The starting design is a nanobody (VHH) modelled against a GIY-YIG domain-containing protein, with all three CDR loops and part of its framework lying across the target's strands and helices. Every structure and binding effect described here is computed, not measured.

Target sequence: MAYMYMLRCADGTTYVGSTVDLERRIAQHQAGEGAEYTRRRRPVELIHVEEYARLDDAFRREKQVQNWGRAKRLALARGDHETLASASRKRWT

Starting nanobody: QVQLQESGGGLVQAGGSLRLSCAASGSDVDIYTWGWYRQAPGKQREFVAISVNYRTVYAGSVKGRFTISRDNAKNTVYLQMNSLEPEDTAVYYCNVATVEGIYWGQGTQVTVSA

The two are predicted to dock like this:
């Protein structure tokens, strides 16, 4: 299993990443051992997770979401709270 | 504005159990994430358990022993802590992440005696 994940940083910005070991990667970011971007903007909080069978797919999703502005990224995180049907429709396209 | 109130901490013998609760009140904002964190003296605050969407993420040191759950109707998150060890001794904090910010509770002391 692989994951695309999104963190909210202390300055209100977001960080998007992918990993095969979500627990370890989140702990690294919060300890300042993750990415330089998140190290300088701690504390960071996990606000969104998507699961994929393959790391390649999680990485492609990471790159896609990284091209989005902050408002769209946060809308994605908020949308998982609203409906699973909306998330399912997006998988068709 | 979100206000958090933790409860359920205390002193327990190794091998024992505790259940922590964290109730949210205040402004009507969307909560992305509920989290439990802990900080032992002289150490950095570390995550323990995170509830994000319909997923849970646990620190490796507590996986299999601790369970996070939430009750959205009561605006409350719980941490069931089983098989406690002295190394679990810390102040435990809950937090929430929202679009407006990250809000923290005051913390509750958990002490596990050998």
């Amino acid at each position: 299993m692989a994951y695309m994940y999104m963190l909210r940083c202390a300055d209100g910005t977001t960080y998007v990443g992918s990993t095969v070991d979500l627990e370890r990667r989140i702990a690294q970011h919060q300890a300042g051992e993750g990415a330089e971007y998140t190290r300088r903007r701690r504390p960071v909080e996990l606000i969104h997770v998507e699961e994929y069978a393959r790391l390649d797919d999680a990485f492609r999703r990471e790159k896609q979401v990284q091209n989005w502005g902050r408002a769209k990224r946060l809308a994605l995180a908020r949308g998982d709270h609203e409906t699973l049907a909306s998330a399912s429709r997006k998988r068709w396209t | 504005q979100v206000q958090l109130q933790e409860s359920g901490g205390g002193l327990v013998q190794a091998g024992g159990s505790l259940r922590l609760s964290c109730a949210a009140s205040g402004s009507d904002v969307d909560i992305y994430t509920w989290g439990w964190y802990r900080q032992a003296p002289g150490k950095q605050r570390e995550f323990v358990a995170i509830s994000v969407n319909y997923r849970t993420v646990y620190a490796g040191s507590v996986k299999g022993r601790f369970t996070i759950s939430r009750d959205n109707a009561k605006n409350t998150v719980y941490l069931q802590m089983n098989s406690l060890e002295p190394e679990d001794t810390a102040v435990y904090y809950c937090n929430v992440a929202t679009v407006e910010g990250i809000y923290w509770g005051q913390g509750t002391q958990v002490t596990v005696s050998a």

Residues are numbered sequentially along each chain, not by an antibody scheme. At the centre is a target strand carrying E45, L46 and I47, met by the binder's CDRs and framework Y37. On one side, binder F47 rests against the helix bearing target E23 and I26. On the other, binder D30 forms a salt bridge with target R78. Each trial alters the working design, meaning the best one so far.

## Trial 1: T33P

Q: In CDR1, T33 touches target L46 and hydrogen-bonds to its backbone. What does proline do here?

A: Predicted binding is sharply reduced, and no reliable pose emerges. Proline lacks both a hydroxyl and a backbone NH, so it probably forfeits that bond and may distort the loop.

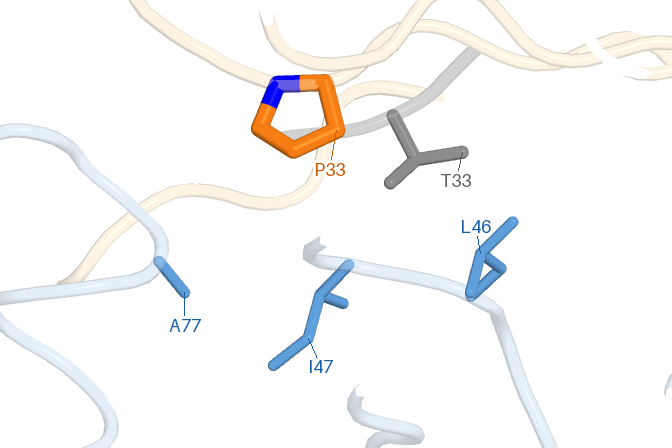
T33P beside target L46, I47 and A77, with the old side chain gray, the new one orange and target residues blue. These views use one predicted model apiece and draw its polar contacts as dashes; a bond that most other predictions lack is treated as absent in the text.

## Trial 2: I102T

Q: CDR3's I102 lies against target E45. How does threonine compare?

A: It is a poorer predicted binder. T102 adds a hydrogen bond to target E45, but binder Y37 loses its own bond to that glutamate and binder A97 loses contact with it. The exchange seems unfavorable.

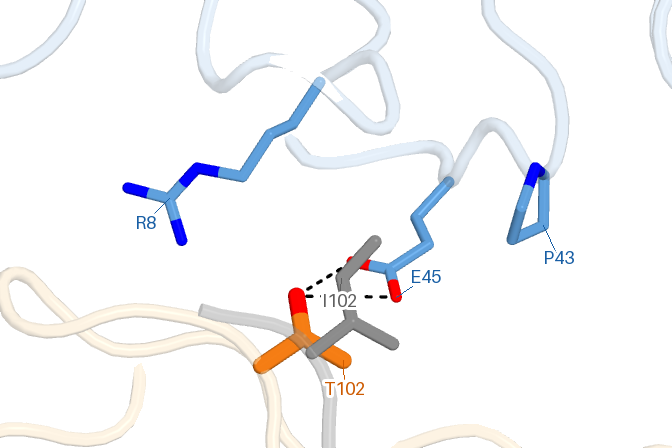
I102T with target R8, P43 and E45.

## Trial 3: V52G and A97V

Q: CDR2's V52 rests on target L46 and I47, and CDR3's A97 on target E45. What if the first shrinks and the second grows?

A: The variant scores far below the working design and cannot be placed with confidence. Glycine may leave a cavity, or valine may crowd the strand; the effects cannot be separated.

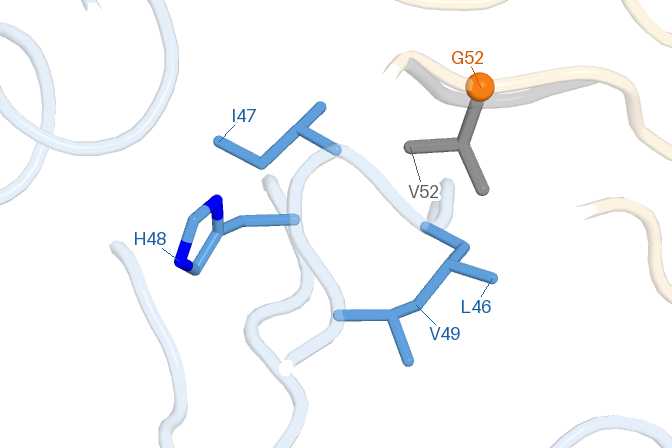
V52G, laid onto the earlier design's pose, with target L46, I47, H48 and V49.

## Trial 4: N95K

Q: N95 in CDR3 hydrogen-bonds to target E45. How does lysine fare?

A: Predicted affinity is much lower, with no dependable pose. Despite its complementary charge, lysine may be too long for this spot.

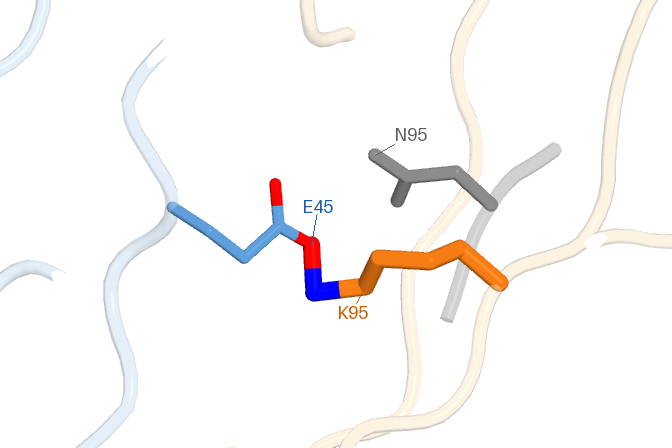
N95K beside target E45.

## Trial 5: I50S

Q: CDR2's I50 sits against target L46. What happens with serine?

A: This is expected to be a much weaker binder, and its placement is uncertain. A small polar group likely covers the target's leucine poorly.

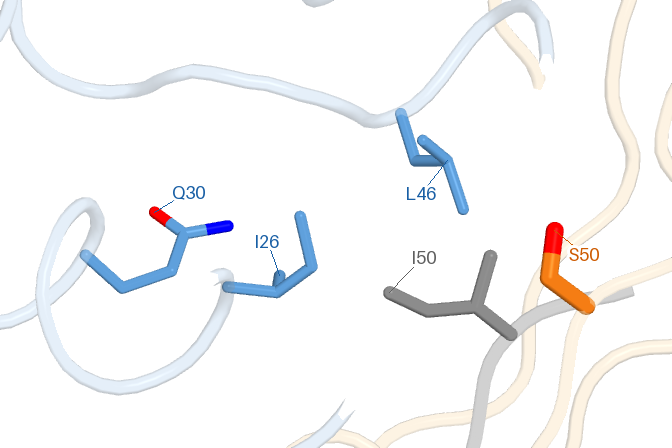
I50S with target I26, Q30 and L46.

## Trial 6: V57L

Q: V57 in CDR2 touches L22 and E23 on a target helix. What does leucine's extra carbon do?

A: Predicted binding is improved, and V57L enters the working design. L57 keeps both contacts and reaches target L46, although binder I50 loses touch with that residue. The longer side chain plausibly fills space between helix and strand.

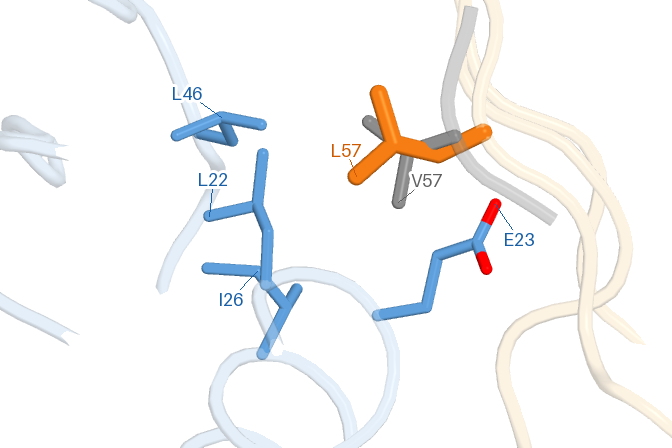
V57L with target L22, E23, I26 and L46.

## Trial 7: R55F

Q: CDR2's R55 leans on target V49 and E51, forming a salt bridge with the latter. What if it becomes phenylalanine?

A: The result is a better predicted binder, so R55F is kept. The ring contacts target Y3, L22, V49 and E51, and covering this largely hydrophobic patch appears to outweigh the salt bridge. Nearby, binder L57 shifts from target L46 to I26, and binder I50 returns to target L46.

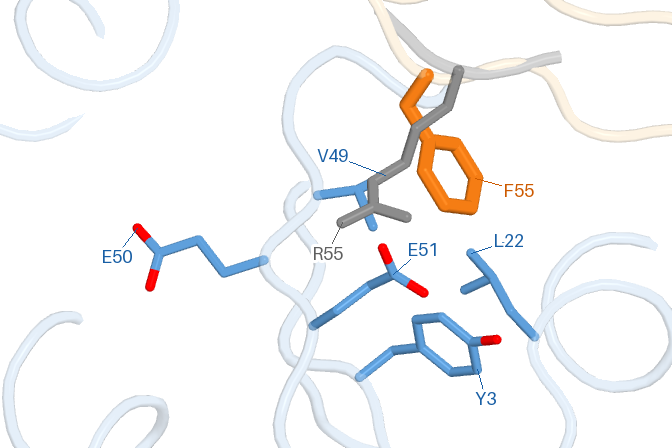
R55F with target Y3, L22, V49 and E51.

## Trial 8: V99E

Q: V99 in CDR3 hydrogen-bonds through its backbone to target R8. Does glutamate change anything?

A: Predicted binding is essentially unchanged, and valine stays. E99 keeps the backbone bond, touches target L74 and forms a salt bridge with target R78. The cost of stripping water from the charges may cancel the gain.

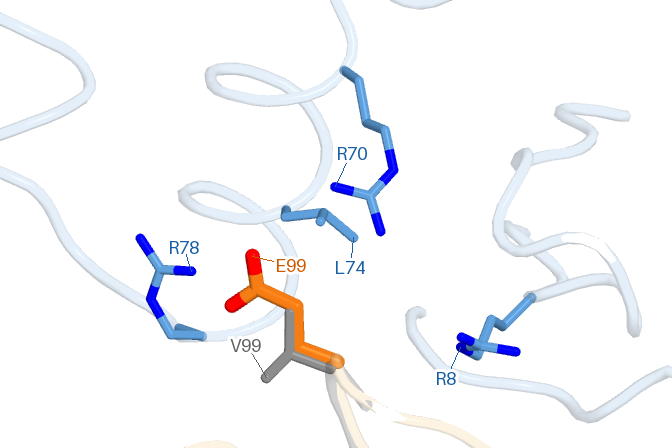
V99E with target R8, R70, L74 and R78.

## Trial 9: I50Q and N53D

Q: In CDR2, I50 contacts target L46, while N53 only grazes target A77. How do glutamine and aspartate fare?

A: Predicted affinity is far lower. Q50 trades the leucine contact for a hydrogen bond to target E45, D53 merely brushes the target, and binder F47 loses some helix contacts. Lost hydrophobic packing would fit the I50S result, though N53D may contribute.

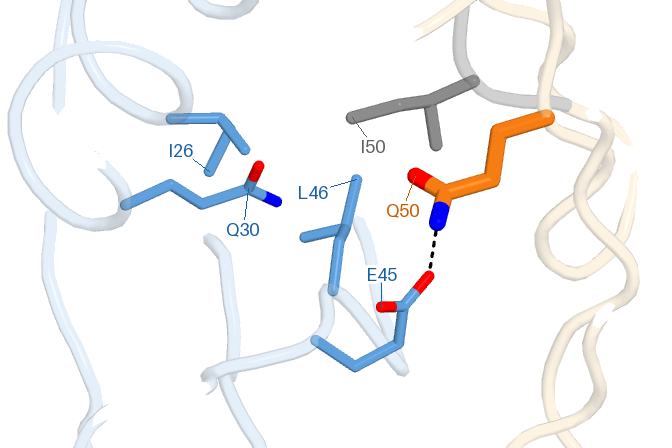
I50Q with target I26, Q30, E45 and L46.

## Trial 10: F55L

Q: Binder F55 covers target Y3, L22, V49 and E51. What does leucine do in its place?

A: It scores far below the working design. L55 retains only target V49, and binder L57 loses target I26. Hydrophobicity alone seems insufficient: the patch probably needs the ring's breadth.

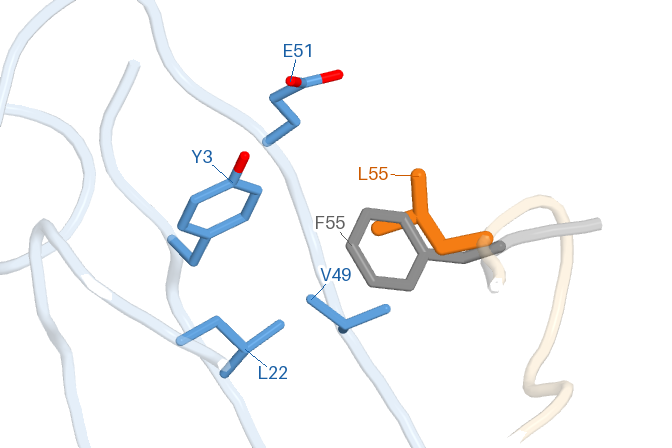
F55L with target Y3, L22, V49 and E51.

## Trial 11: I102R

Q: Binder I102 now rests on target V44 and E45. What follows from arginine here?

A: Predicted binding is greatly reduced. R102 forms a salt bridge with target E45, but leaves target V44, and binder Y37 parts from target Q30. As with threonine, a new polar bond seems to unsettle neighboring contacts.

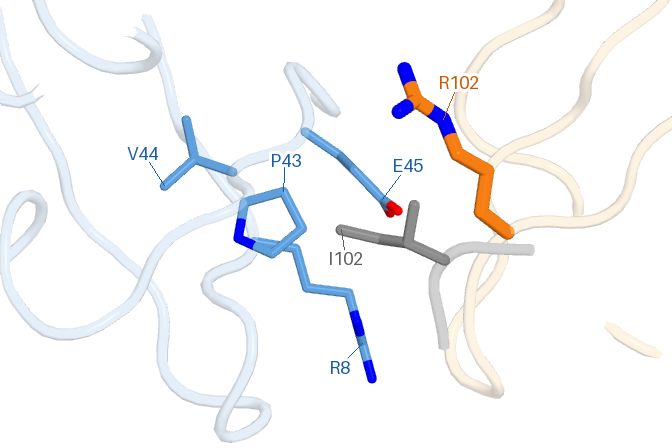
I102R with target R8, P43, V44 and E45.

## Trial 12: Y32L and T33S

Q: In CDR1, Y32 touches target I47, L74, A77 and R78, while T33 touches target E45 and bonds to the target L46 backbone. What if both get smaller?

A: The variant is expected to be a stronger binder, and both substitutions carry forward. L32 keeps all of tyrosine's partners except target L74, and S33 keeps the hydrogen bond. Binder Y37, V52 and E100 gain contacts with target E45, H48 and R8, respectively. A slimmer loop may let the nanobody settle closer, but neither substitution can be credited alone.

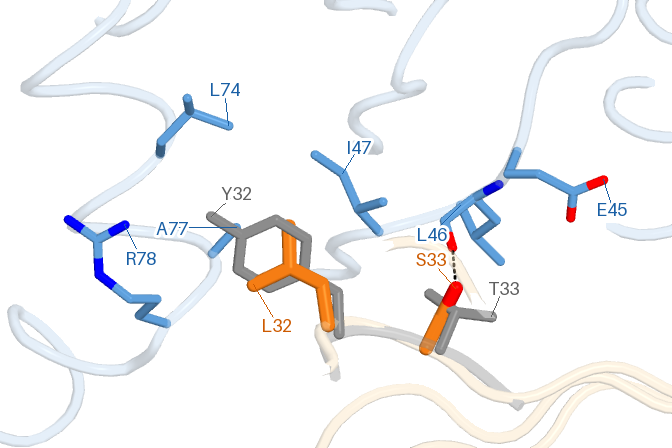
Y32L and T33S with target E45, L46, I47, L74, A77 and R78.

## Trial 13: D30V and V52L

Q: Binder D30 pairs with target R78, and binder V52 lies along target L46, I47 and H48. What do valine and leucine bring?

A: The pair scores about level with the working design and is not kept. V30 still touches target R78 without the salt bridge, while L52 extends to target V49. A loss and a gain may cancel, or both may matter little.

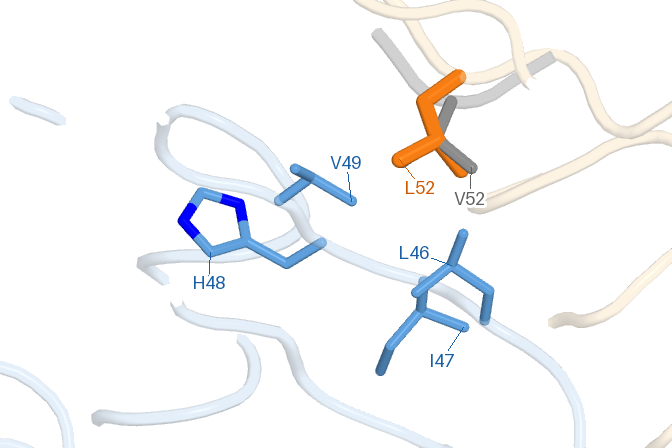
V52L with target L46, I47, H48 and V49.

## Trial 14: Y54T and Y58D

Q: In CDR2, Y54 rests on target E82 and R91, and Y58 skims target E23. What happens when both are replaced?

A: Predicted affinity is about the same, so the tyrosines stay. T54 makes no lasting contact, and D58 remains marginal. Contacts elsewhere are both gained and lost, but neither ring appears essential.

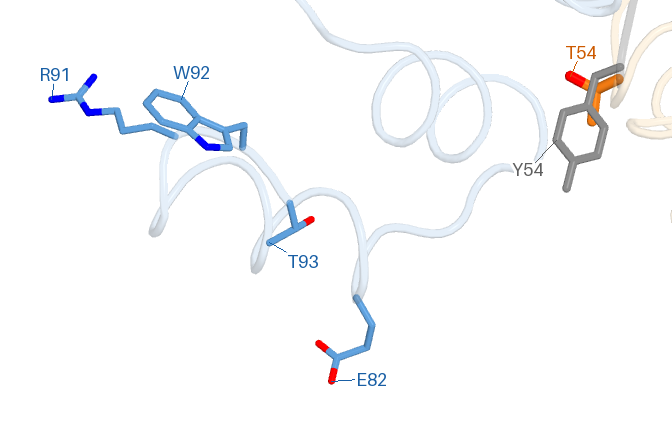
Y54T with target E82, R91, W92 and T93.

## Trial 15: N95M

Q: Binder N95 still hydrogen-bonds to target E45. How does methionine compare?

A: It gives a poorer predicted binder. M95 touches the glutamate without bonding to it, and binder F47 loses target E23, I26 and A27. Together with N95K, this suggests that the site suits a short polar side chain.

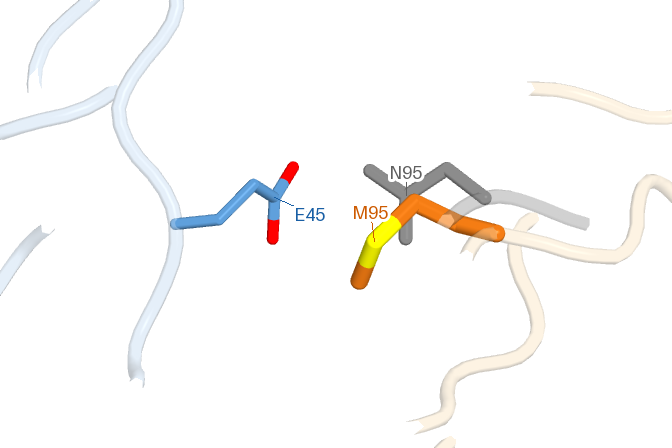
N95M beside target E45.

## Trial 16: V99E in a new setting

Q: Binder V99 now bonds through its backbone to target R8 and R70, and touches target L74. What does glutamate do this time?

A: Again, predicted binding is about unchanged, and valine remains. E99 preserves those contacts and pairs with target R78, while binder K63 loses its salt bridge to target E23. This position probably contributes mainly through its backbone.

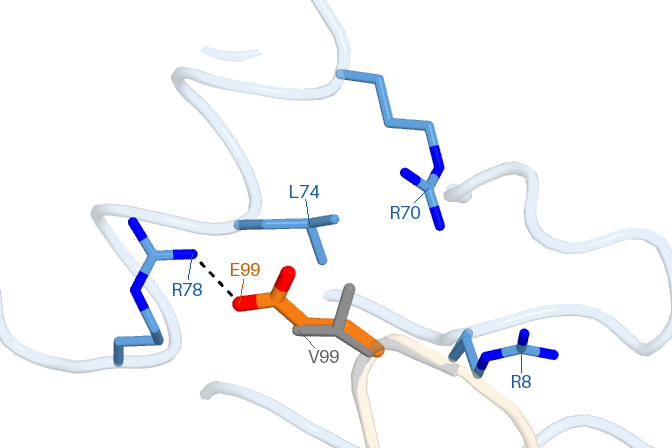
V99E with target R8, R70, L74 and R78.

## Trial 17: I102N

Q: Binder I102 now lies against target P43 and E45. What does asparagine do?

A: It is expected to make a far weaker binder. N102 hydrogen-bonds to target E45 but leaves target P43, and binder Y37 and F47 both lose packing. All three polar replacements disturb binder Y37, hinting that isoleucine helps keep this region seated.

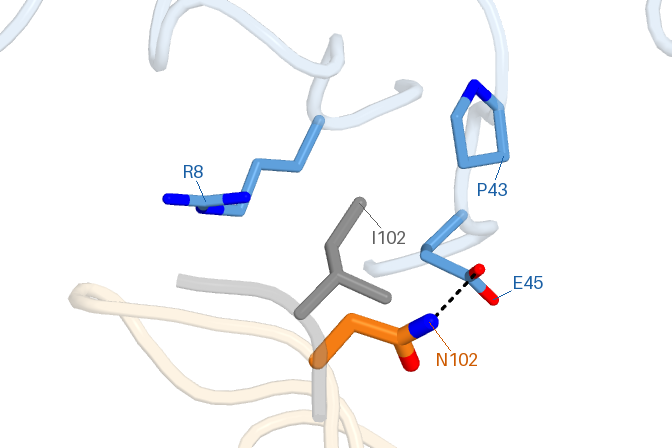
I102N with target R8, P43 and E45.

## The resulting design

The best design comes from trial 12 and carries Y32L, T33S, R55F and V57L. Its predicted binding is greatly improved over the start, and its interface is modelled with confidence.

Final nanobody: QVQLQESGGGLVQAGGSLRLSCAASGSDVDILSWGWYRQAPGKQREFVAISVNYFTLYAGSVKGRFTISRDNAKNTVYLQMNSLEPEDTAVYYCNVATVEGIYWGQGTQVTVSA

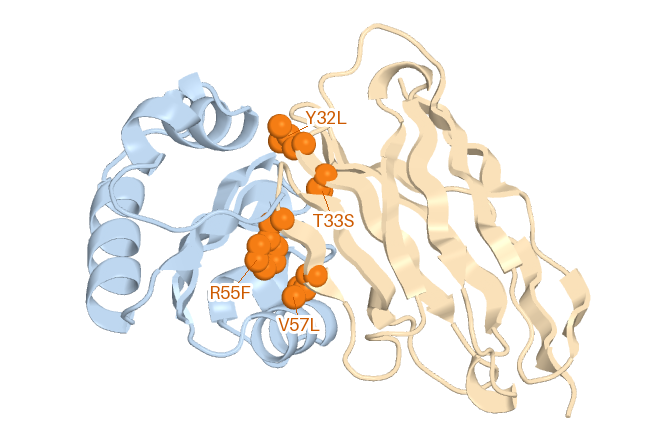
The whole final complex, with the target pale blue, the binder pale orange and side chains that differ from the start as orange spheres.

## What this target wants

The predictions favor hydrophobic coverage from CDR2: an aromatic ring at binder position 55 over target Y3, L22 and V49, leucine at 57 against the helix, and isoleucine at 50 beside target L46. In CDR1, they favor leucine at 32 together with serine at 33, which preserves the hydrogen bond to the target's backbone.

Around target E45, they favor keeping the binder's original arrangement, with hydrogen bonds from Y37 and a short N95, and nonpolar contact from I102. Binder positions 54, 58 and 99 appear more tolerant.

On the binder, the predictions argue against proline at 33, polar residues at 50 or 102, long side chains at 95, leucine at 55, and V52G combined with A97V. Extra salt bridges bring no predicted gain in these trials, so a well-fitting nonpolar side chain looks like the better bet.